# Nanobody variants against a response regulatory domain

The target was a response regulatory domain-containing protein from Alphaproteobacteria.

Target sequence: MAASQKILLVEDEYLIRMLLEDMLDDLGYSVVGAAGSVSEASKLASSTECDVAILDVNLDGQEVFPVADILASRGLPFVFVTGYGGAGLPEQYRSRPTLQKPFQLDELSKTLDAILTQ

Starting nanobody (VHH), numbered sequentially along the chain: QVQLVESGGGLVQPGGSLRLSCAASGFTVSDNLMTWVRQAPGKGPEWIAVIYGNSPGHRTDSTKGRFTISRDNAKNTLYLQMTSLKPEDTALYYCAKVKIVGDRPEFEYRGPGTQVTVSS

The two are predicted to dock like this:
Amino acid sequence: MAASQKILLVEDEYLIRMLLEDMLDDLGYSVVGAAGSVSEASKLASSTECDVAILDVNLDGQEVFPVADILASRGLPFVFVTGYGGAGLPEQYRSRPTLQKPFQLDELSKTLDAILTQ
Amino acid sequence: QVQLVESGGGLVQPGGSLRLSCAASGFTVSDNLMTWVRQAPGKGPEWIAVIYGNSPGHRTDSTKGRFTISRDNAKNTLYLQMTSLKPEDTALYYCAKVKIVGDRPEFEYRGPGTQVTVSS
């Protein structure tokens, strides 16, 4: 079967999660795991088979970077989603792809395509 | 001046359908993140659907397959098509223009809402 590329989605804001799930579905991706807290996301990041993760930087007042650390240790690519752009990222993550909320469908598509063709 | 005015609510039997409208003025609907929210008595607000830019729009799992968000850019109007209505869908439904402040969505403007009551 044609393989949908697999997304781990980490986003606590329900409105943003709804928008992202719709965009990902429209682009033909498969969300294989979703979490809205650092605790849940860390569990999924440790074990979930995915091709790329989408990480909202702020999860209910906590920063997502422990989750990013886990994904990086597994060699899994990821993109940050934030309302501030990339300026607030720790130095080690400043070169990672970032999408500023709200973003258009084609911005998401281009970002994921770029990550997945590396 | 920004206004959002909802209409199309009312009393409907279970299994029935309604189309809610949200007429906007003072800004362009298609340029903005727009949402439908419902609030039942004694409960907190519940996001129902969202649409932004050229994305097709999304609806919640509990209403999946029953509600569809859309807009008519020429009329600057947002819609919520509701089908197979259930008593638990009874609520005040309002549309809102959303902005992202920091990492969080906030209502920038909302309408007064239109009541949907599903009862035999």

All structures and outcomes here were predicted by computation, and none was measured in an experiment.

## 1. Tyr52→Trp

In the starting binder, Tyr52 of CDR2 rested against target Leu19, Pro102, Phe103 and Gln104. With tryptophan there, the candidate ranked far worse than the start, which remained the parent, the best design so far. No reliable bound arrangement emerged, so the larger ring may not have fitted between the target's helix and loop.

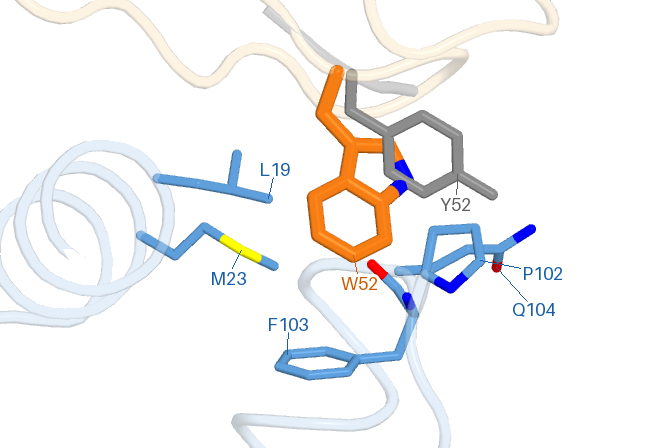
Tyr52→Trp, with the old side chain in gray, the new one in orange, and target Leu19, Met23, Pro102, Phe103 and Gln104 in blue. Here and below, any dashes link polar atoms that lie close in one sampled model; the text counts only contacts that most of the models share.

## 2. His58→Gly

This mutation removed a CDR2 side chain that lay against target Met18 and Asp22 and hydrogen-bonded to the Met18 backbone. The candidate ranked better and became the parent. Gly58 only grazed those residues, which suggested that room beside the helix, or backbone freedom, was worth more than the histidine's contacts.

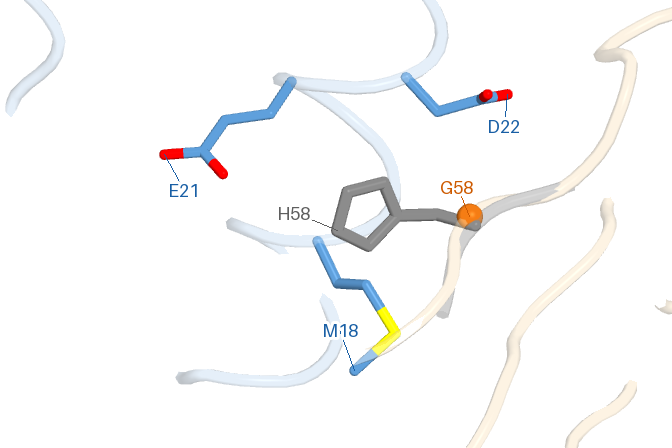
His58→Gly beside target Met18, Glu21 and Asp22.

## 3. Gly58→Tyr

Tyrosine put a ring back where the new glycine had little contact with target Met18 and Asp22. It ranked far worse, and glycine stayed. Tyr58 packed against both residues, but binder Thr60 lost target Tyr14. Bulk here probably disturbed how the neighboring framework sat on the helix.

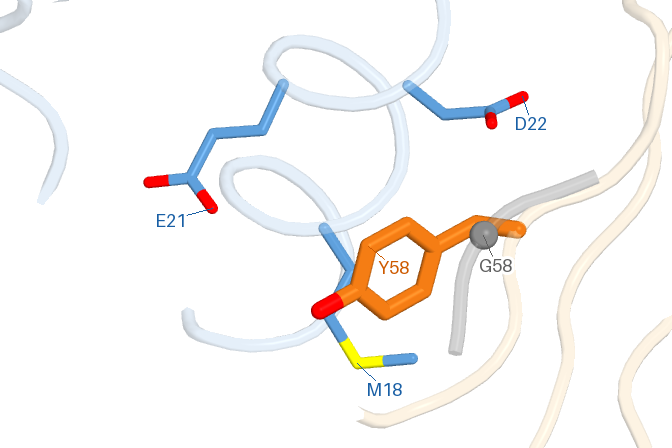
Gly58→Tyr with target Met18, Glu21 and Asp22.

## 4. Asn54→Gly

Asn54 in CDR2 had a backbone hydrogen bond to target Gln104. Its replacement by glycine ranked better and was carried forward.

Gly54 had no persistent target contact. Binder Tyr52 shifted from target Pro102, Phe103 and Gln104 toward Asp22 and Met23, while binder Leu33 reached target Leu19. A more flexible turn may have let the loop settle more comfortably.

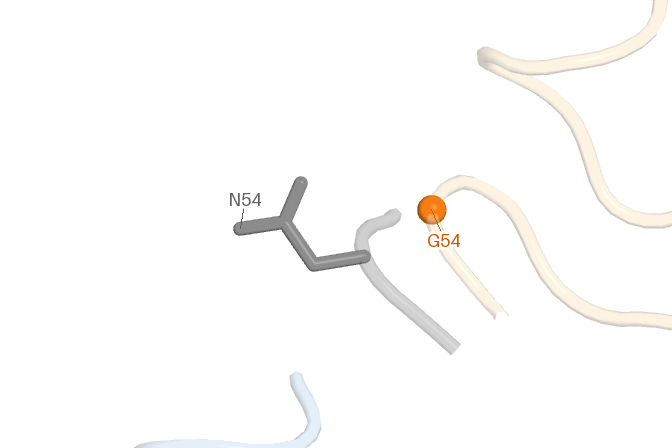
Asn54→Gly, with no target residue near enough to be drawn.

## 5. Gly57→Lys

Lysine replaced a CDR2 glycine that brushed target Asp22 and Asp26. The ranking was about the same, so the parent was retained. Lys57 formed salt bridges with target Asp22, Asp25 and Asp26, and binder Ser55 and Asp61 gained hydrogen bonds to target Asp22 and Tyr14, respectively. The cost of desolvating and ordering a lysine may have cancelled these gains.

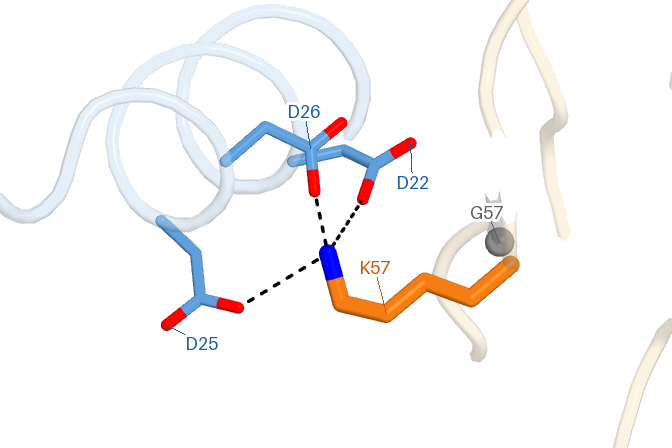
Gly57→Lys alongside target Asp22, Asp25 and Asp26.

## 6. Leu33→Met/Asp103→Pro

Leu33 in CDR1 touched target Leu19. Asp103 in CDR3 formed a salt bridge with target Lys101, hydrogen-bonded to the Gly83 backbone and leaned on Tyr84, though it lay near the like-charged target Asp56. Mutating both gave a candidate that ranked worse and was set aside.

Met33 still touched Leu19, and binder Gly102 gained a backbone hydrogen bond to Lys101, but Pro103 kept only the Tyr84 contact. Losing the aspartate's polar interactions may have outweighed any relief of repulsion, although neither mutation was tested alone.

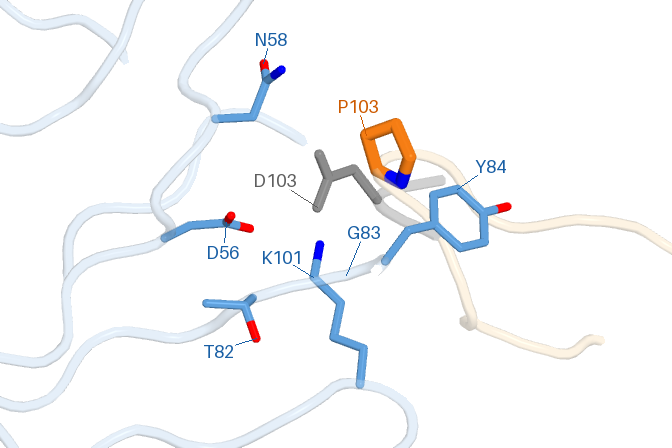
Asp103→Pro among target Asp56, Asn58, Thr82, Gly83, Tyr84 and Lys101.

## 7. Gly102→Ile

Gly102 in CDR3 made only glancing contact with target Gly83 and Lys101. Isoleucine ranked worse and was not kept. Although it packed against target Tyr84, its branched side chain may have restricted a loop shape that glycine adopted easily.

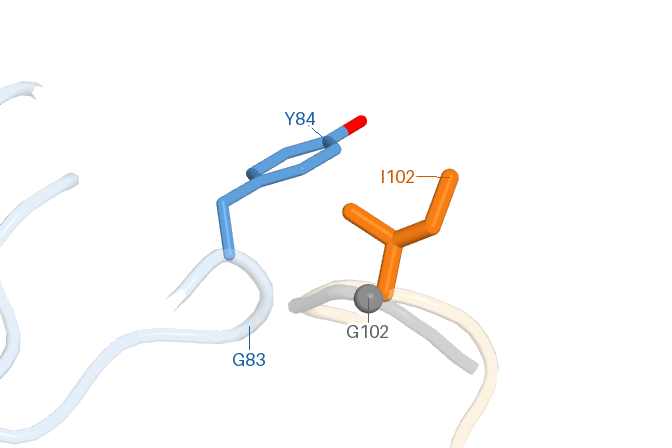
Gly102→Ile near target Gly83 and Tyr84.

## 8. Gly102→Arg

The same glycine, at the fringe of target Gly83 and Lys101, was next changed to arginine. This candidate ranked far worse than the parent.

Arg102 scarcely reached target Tyr84. Binder Tyr52 traded target Asp22 and Met23 for Pro102 and Phe103, binder Leu33 lost target Leu19, and binder Asp103 gained a backbone hydrogen bond to Lys101. As with isoleucine, giving up glycine's flexibility was a plausible cost, here with little packing in return.

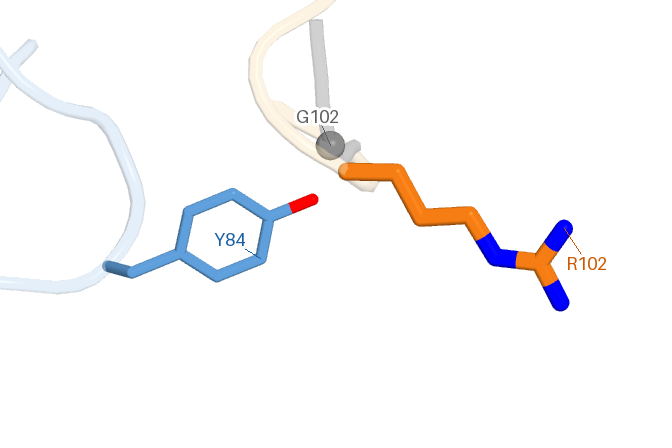
Gly102→Arg near target Tyr84, with the old binder overlaid on the new pose.

## 9. Ser55→Arg

Arginine replaced Ser55 of CDR2, which lightly touched target Asp22 and Asp26. The result ranked far worse. Arg55 formed salt bridges with both aspartates and lay against Asp26, but binder Tyr52 and Pro56 lost their contacts with Asp26. The long side chain seemed to displace its neighbors from the helix.

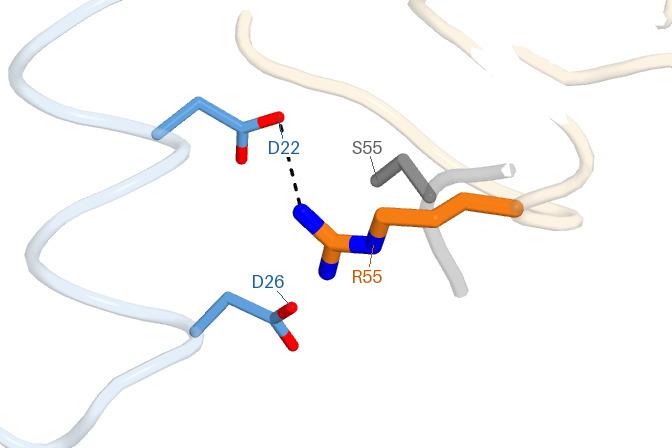
Ser55→Arg beside target Asp22 and Asp26.

## 10. Tyr52→Glu

In this parent, Tyr52 contacted target Leu19, Asp22, Met23, Asp26 and Leu105, with a hydrogen bond to Asp26. Glutamate in its place ranked far worse and gave no convincing complex. The likely trouble was losing an aromatic ring from a partly hydrophobic surface while bringing negative charge toward the aspartates.

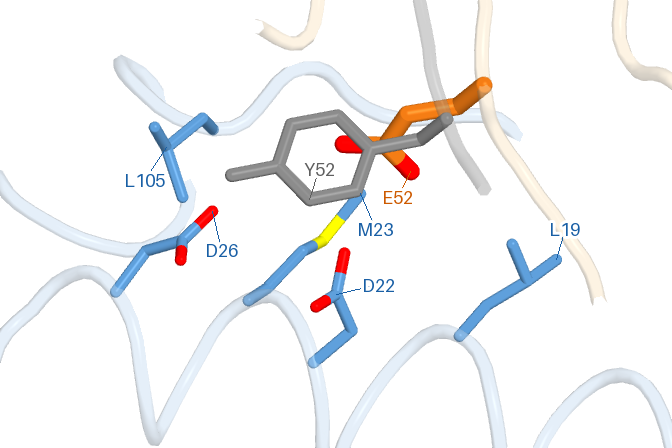
Tyr52→Glu with target Leu19, Asp22, Met23, Asp26 and Leu105.

## 11. Pro56→Ser/Arg104→Lys

Pro56 in CDR2 rested on target Asp26, and Arg104 in CDR3 only skimmed target Glu13. Together the mutations ranked better, and both passed into the new parent.

Ser56 hydrogen-bonded to target Asp22 and Asp26 through its backbone and side chain. Lys104 formed salt bridges with target Asp12, Glu13 and Asp60. Binder Tyr52 left target Asp22 and Met23 for Pro102, Phe103 and a hydrogen bond to Gln104, while binder Leu33 eased off target Leu19. Both new residues appeared to suit their acidic surroundings, but their contributions could not be separated.

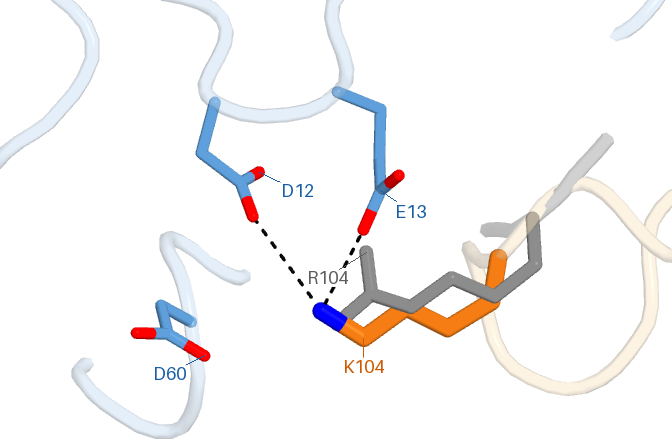
Arg104→Lys among target Asp12, Glu13 and Asp60.

## 12. Val50→Tyr

Val50 in CDR2 sat against Leu15, Met18 and Leu19 on the target helix. The tyrosine candidate ranked far worse, leaving the parent unchanged. It could not be placed on the target with confidence, probably because a patch that accommodated valine had no room for a phenol ring.

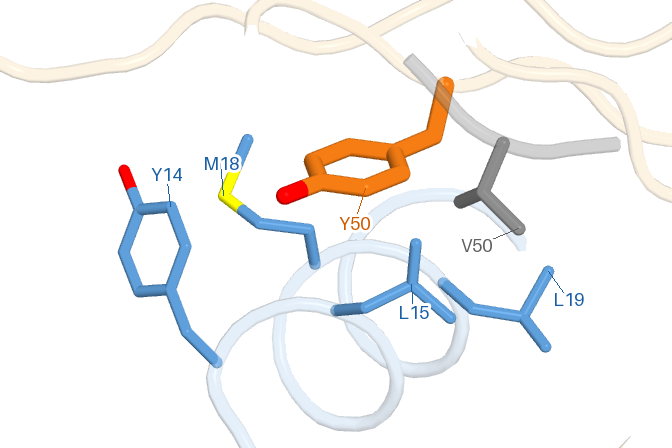
Val50→Tyr beside target Tyr14, Leu15, Met18 and Leu19.

## 13. Gly53→Trp

Gly53 in CDR2 shared a main-chain hydrogen bond with target Leu105. Introducing tryptophan made the design rank worse.

Trp53 packed against and hydrogen-bonded to target Gln104. Binder Tyr52 swung from target Pro102 and Phe103 to Asp22 and Met23, and target Leu19 met binder Leu33 in place of Val50. Accommodating the indole apparently cost more than its new contacts returned.

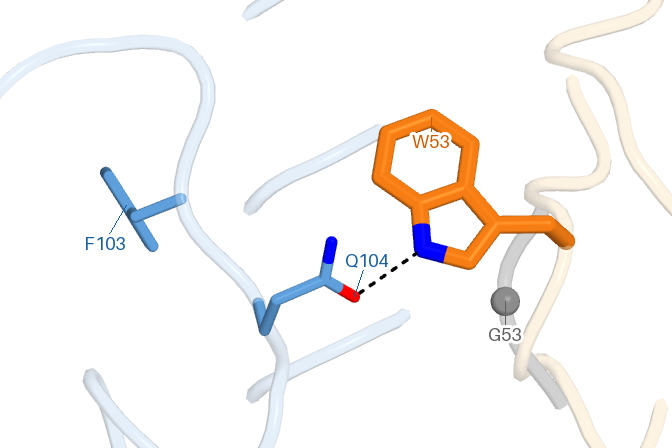
Gly53→Trp near target Phe103 and Gln104, with the old binder superimposed on the new pose.

## 14. Leu33→His

Leu33 in CDR1 was now only loosely in touch with target Leu15, Ile16, Leu19 and Pro102. With histidine there, the candidate ranked far worse.

His33 packed against Leu19, while binder Tyr52 lost Leu19 and Pro102 and moved onto target Asp22. Target Leu15 exchanged binder Val50 for Thr35. A polar ring at this hydrophobic edge may have upset the central packing.

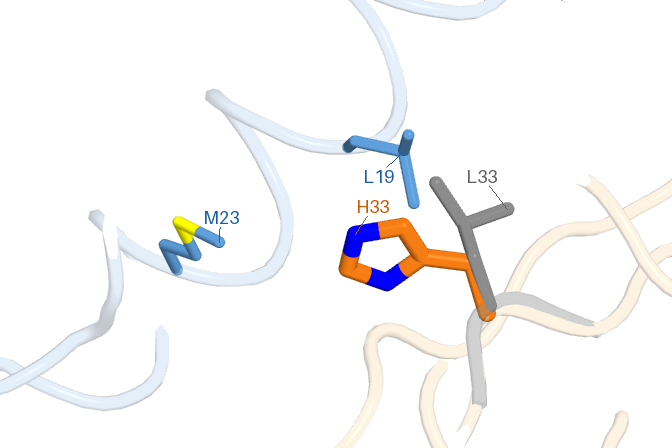
Leu33→His near target Leu19 and Met23, with the old binder laid over the new pose.

## 15. Ser55→Arg

This mutation recurred in the newer parent, where Ser55 hydrogen-bonded to target Asp22 and touched Met23. Again it ranked far worse.

Arg55 made a salt bridge with target Asp26 and contacted target Leu105. However, hydrogen bonds disappeared between binder Tyr52 and target Gln104, binder Gly53 and target Leu105, and the binder Ser56 backbone and target Asp22. In both backgrounds, arginine seemed too large to leave the surrounding CDR2 contacts intact.

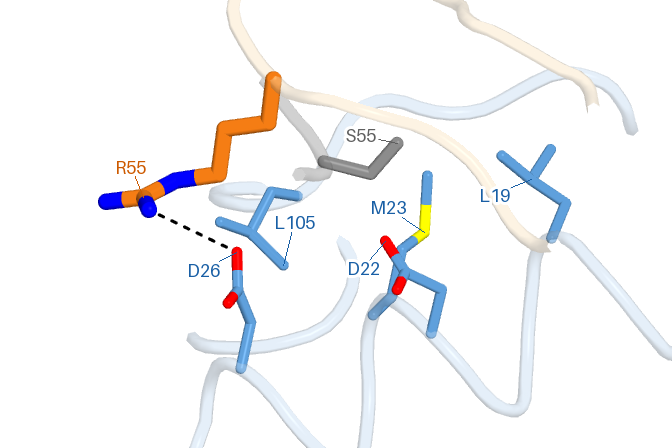
Ser55→Arg among target Leu19, Asp22, Met23, Asp26 and Leu105.

## 16. Val50→Trp

Tryptophan took the place of the CDR2 valine nestled against target Leu15, Met18 and Leu19. The candidate ranked far worse, with no dependable binding geometry. Taken with the tyrosine result, this pointed to a size limit that hydrophobicity could not overcome.

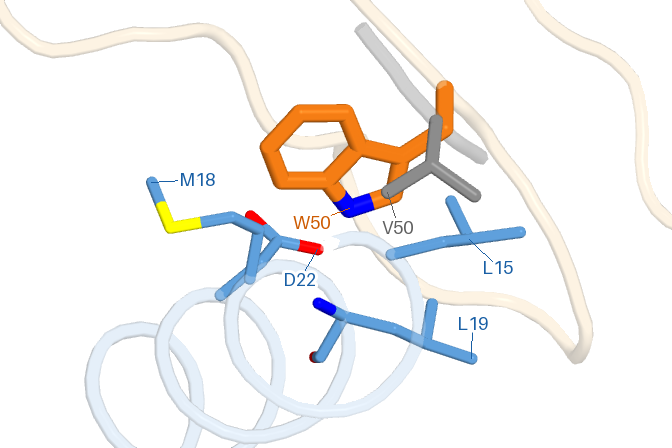
Val50→Trp with target Leu15, Met18, Leu19 and Asp22.

## 17. Gly58→Ala

Alanine added just a methyl group where binder Gly58 grazed target Met18 and Asp22. It ranked worse, despite packing against both. Glycine had now outranked histidine, tyrosine and alanine, consistent with very tight clearance or a backbone shape that disfavored side chains.

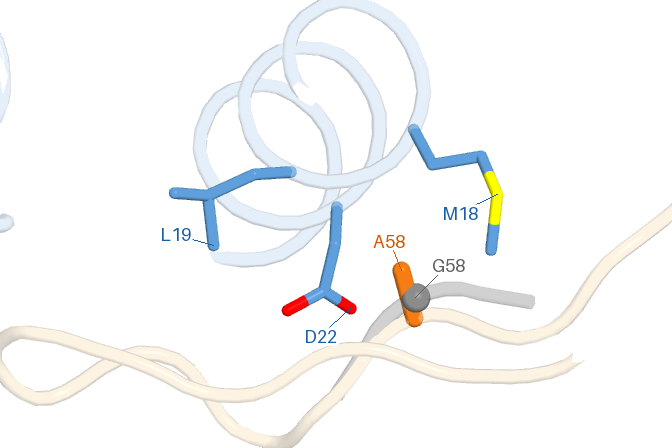
Gly58→Ala beside target Met18, Leu19 and Asp22.

## 18. Pro105→Leu

Pro105 in CDR3 lay against target Glu13 and Leu15. Swapping it for leucine produced a candidate that ranked far worse.

The leucine kept those contacts and added target Ile16. Over in CDR2, Gly53 lost its hydrogen bond to target Leu105, and Ser55 and the Ser56 backbone lost theirs to target Asp22. Extra bulk, or the loss of proline's rigidity, may have tilted the binder.

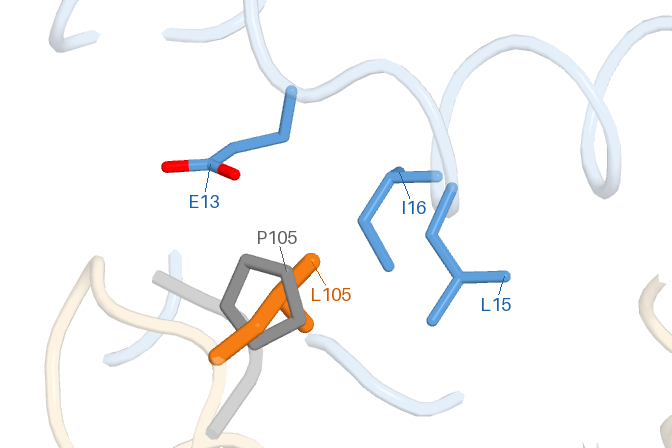
Binder Pro105→Leu near target Glu13, Leu15 and Ile16.

## 19. Gly54→Trp/Gly57→His

Both mutations fell in CDR2, where Gly54 brushed target Gln104 and Leu105 and Gly57 made a backbone hydrogen bond to target Asp22. The pair ranked far worse and was dropped.

Trp54 packed against target Asp26 and Leu105, and binder His57 and Ser55 hydrogen-bonded to Asp26. Binder Leu33 gained target Leu19, but Tyr52 left target Pro102 and Phe103 for Met23, and Gly53 lost its bond to Leu105. The added bulk probably reshaped the loop, though neither mutation could be blamed individually.

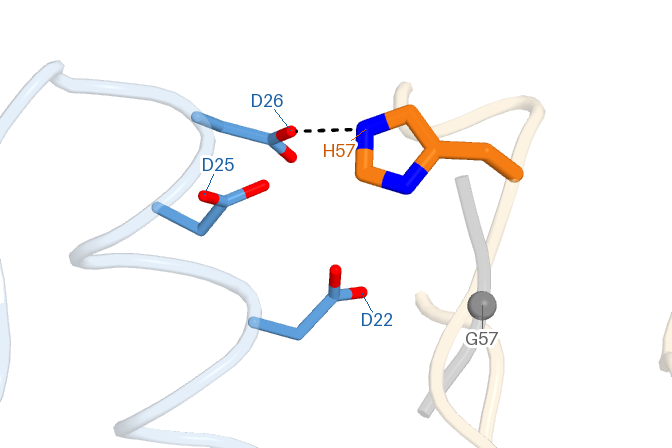
Gly57→His near target Asp22, Asp25 and Asp26, with the old binder overlaid on the new pose.

## The best design and what the predictions favored

Candidate 11 was the best overall. It carried Asn54→Gly/Pro56→Ser/His58→Gly/Arg104→Lys, ranked far better than the start and had a confidently predicted interface.

Final sequence: QVQLVESGGGLVQPGGSLRLSCAASGFTVSDNLMTWVRQAPGKGPEWIAVIYGGSSGGRTDSTKGRFTISRDNAKNTLYLQMTSLKPEDTALYYCAKVKIVGDKPEFEYRGPGTQVTVSS

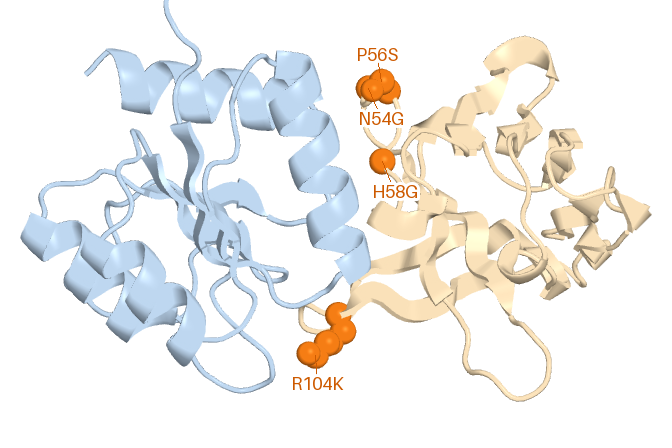
The final complex, with the target in pale blue, the binder in pale orange and side chains that differ from the start as orange spheres.

The predictions favored closely fitted hydrophobic packing on the target's helical patch of Tyr14, Leu15, Met18 and Leu19. Binder Trp47, a compact Val50, Thr60, Val98 and Pro105 covered it. Binder Tyr52 bridged from that helix to the target's Pro102–Gln104 loop, and neither tryptophan nor glutamate could stand in for it.

In the rest of CDR2, small residues were preferred: glycine at 53, 54 and 58, and serines at 55 and 56 offering hydrogen bonds to the target's Asp22/Asp26 patch. Position 57 tolerated lysine without benefit. In CDR3, the best design had Ile100 against target Lys101 and Pro102, glycine at 102, and Asp103 hydrogen-bonded to target Gly83 and Lys101. Its Lys104, tested only alongside Ser56, faced target Asp12, Glu13 and Asp60.

On the binder, the predictions argued against large aromatics at 50, 53 or 58, histidine at 33, arginine at 55, bulky residues at 102 and leucine at 105. New packing or salt bridges were not enough to improve a design, and bulky additions often cost contacts that other residues already made.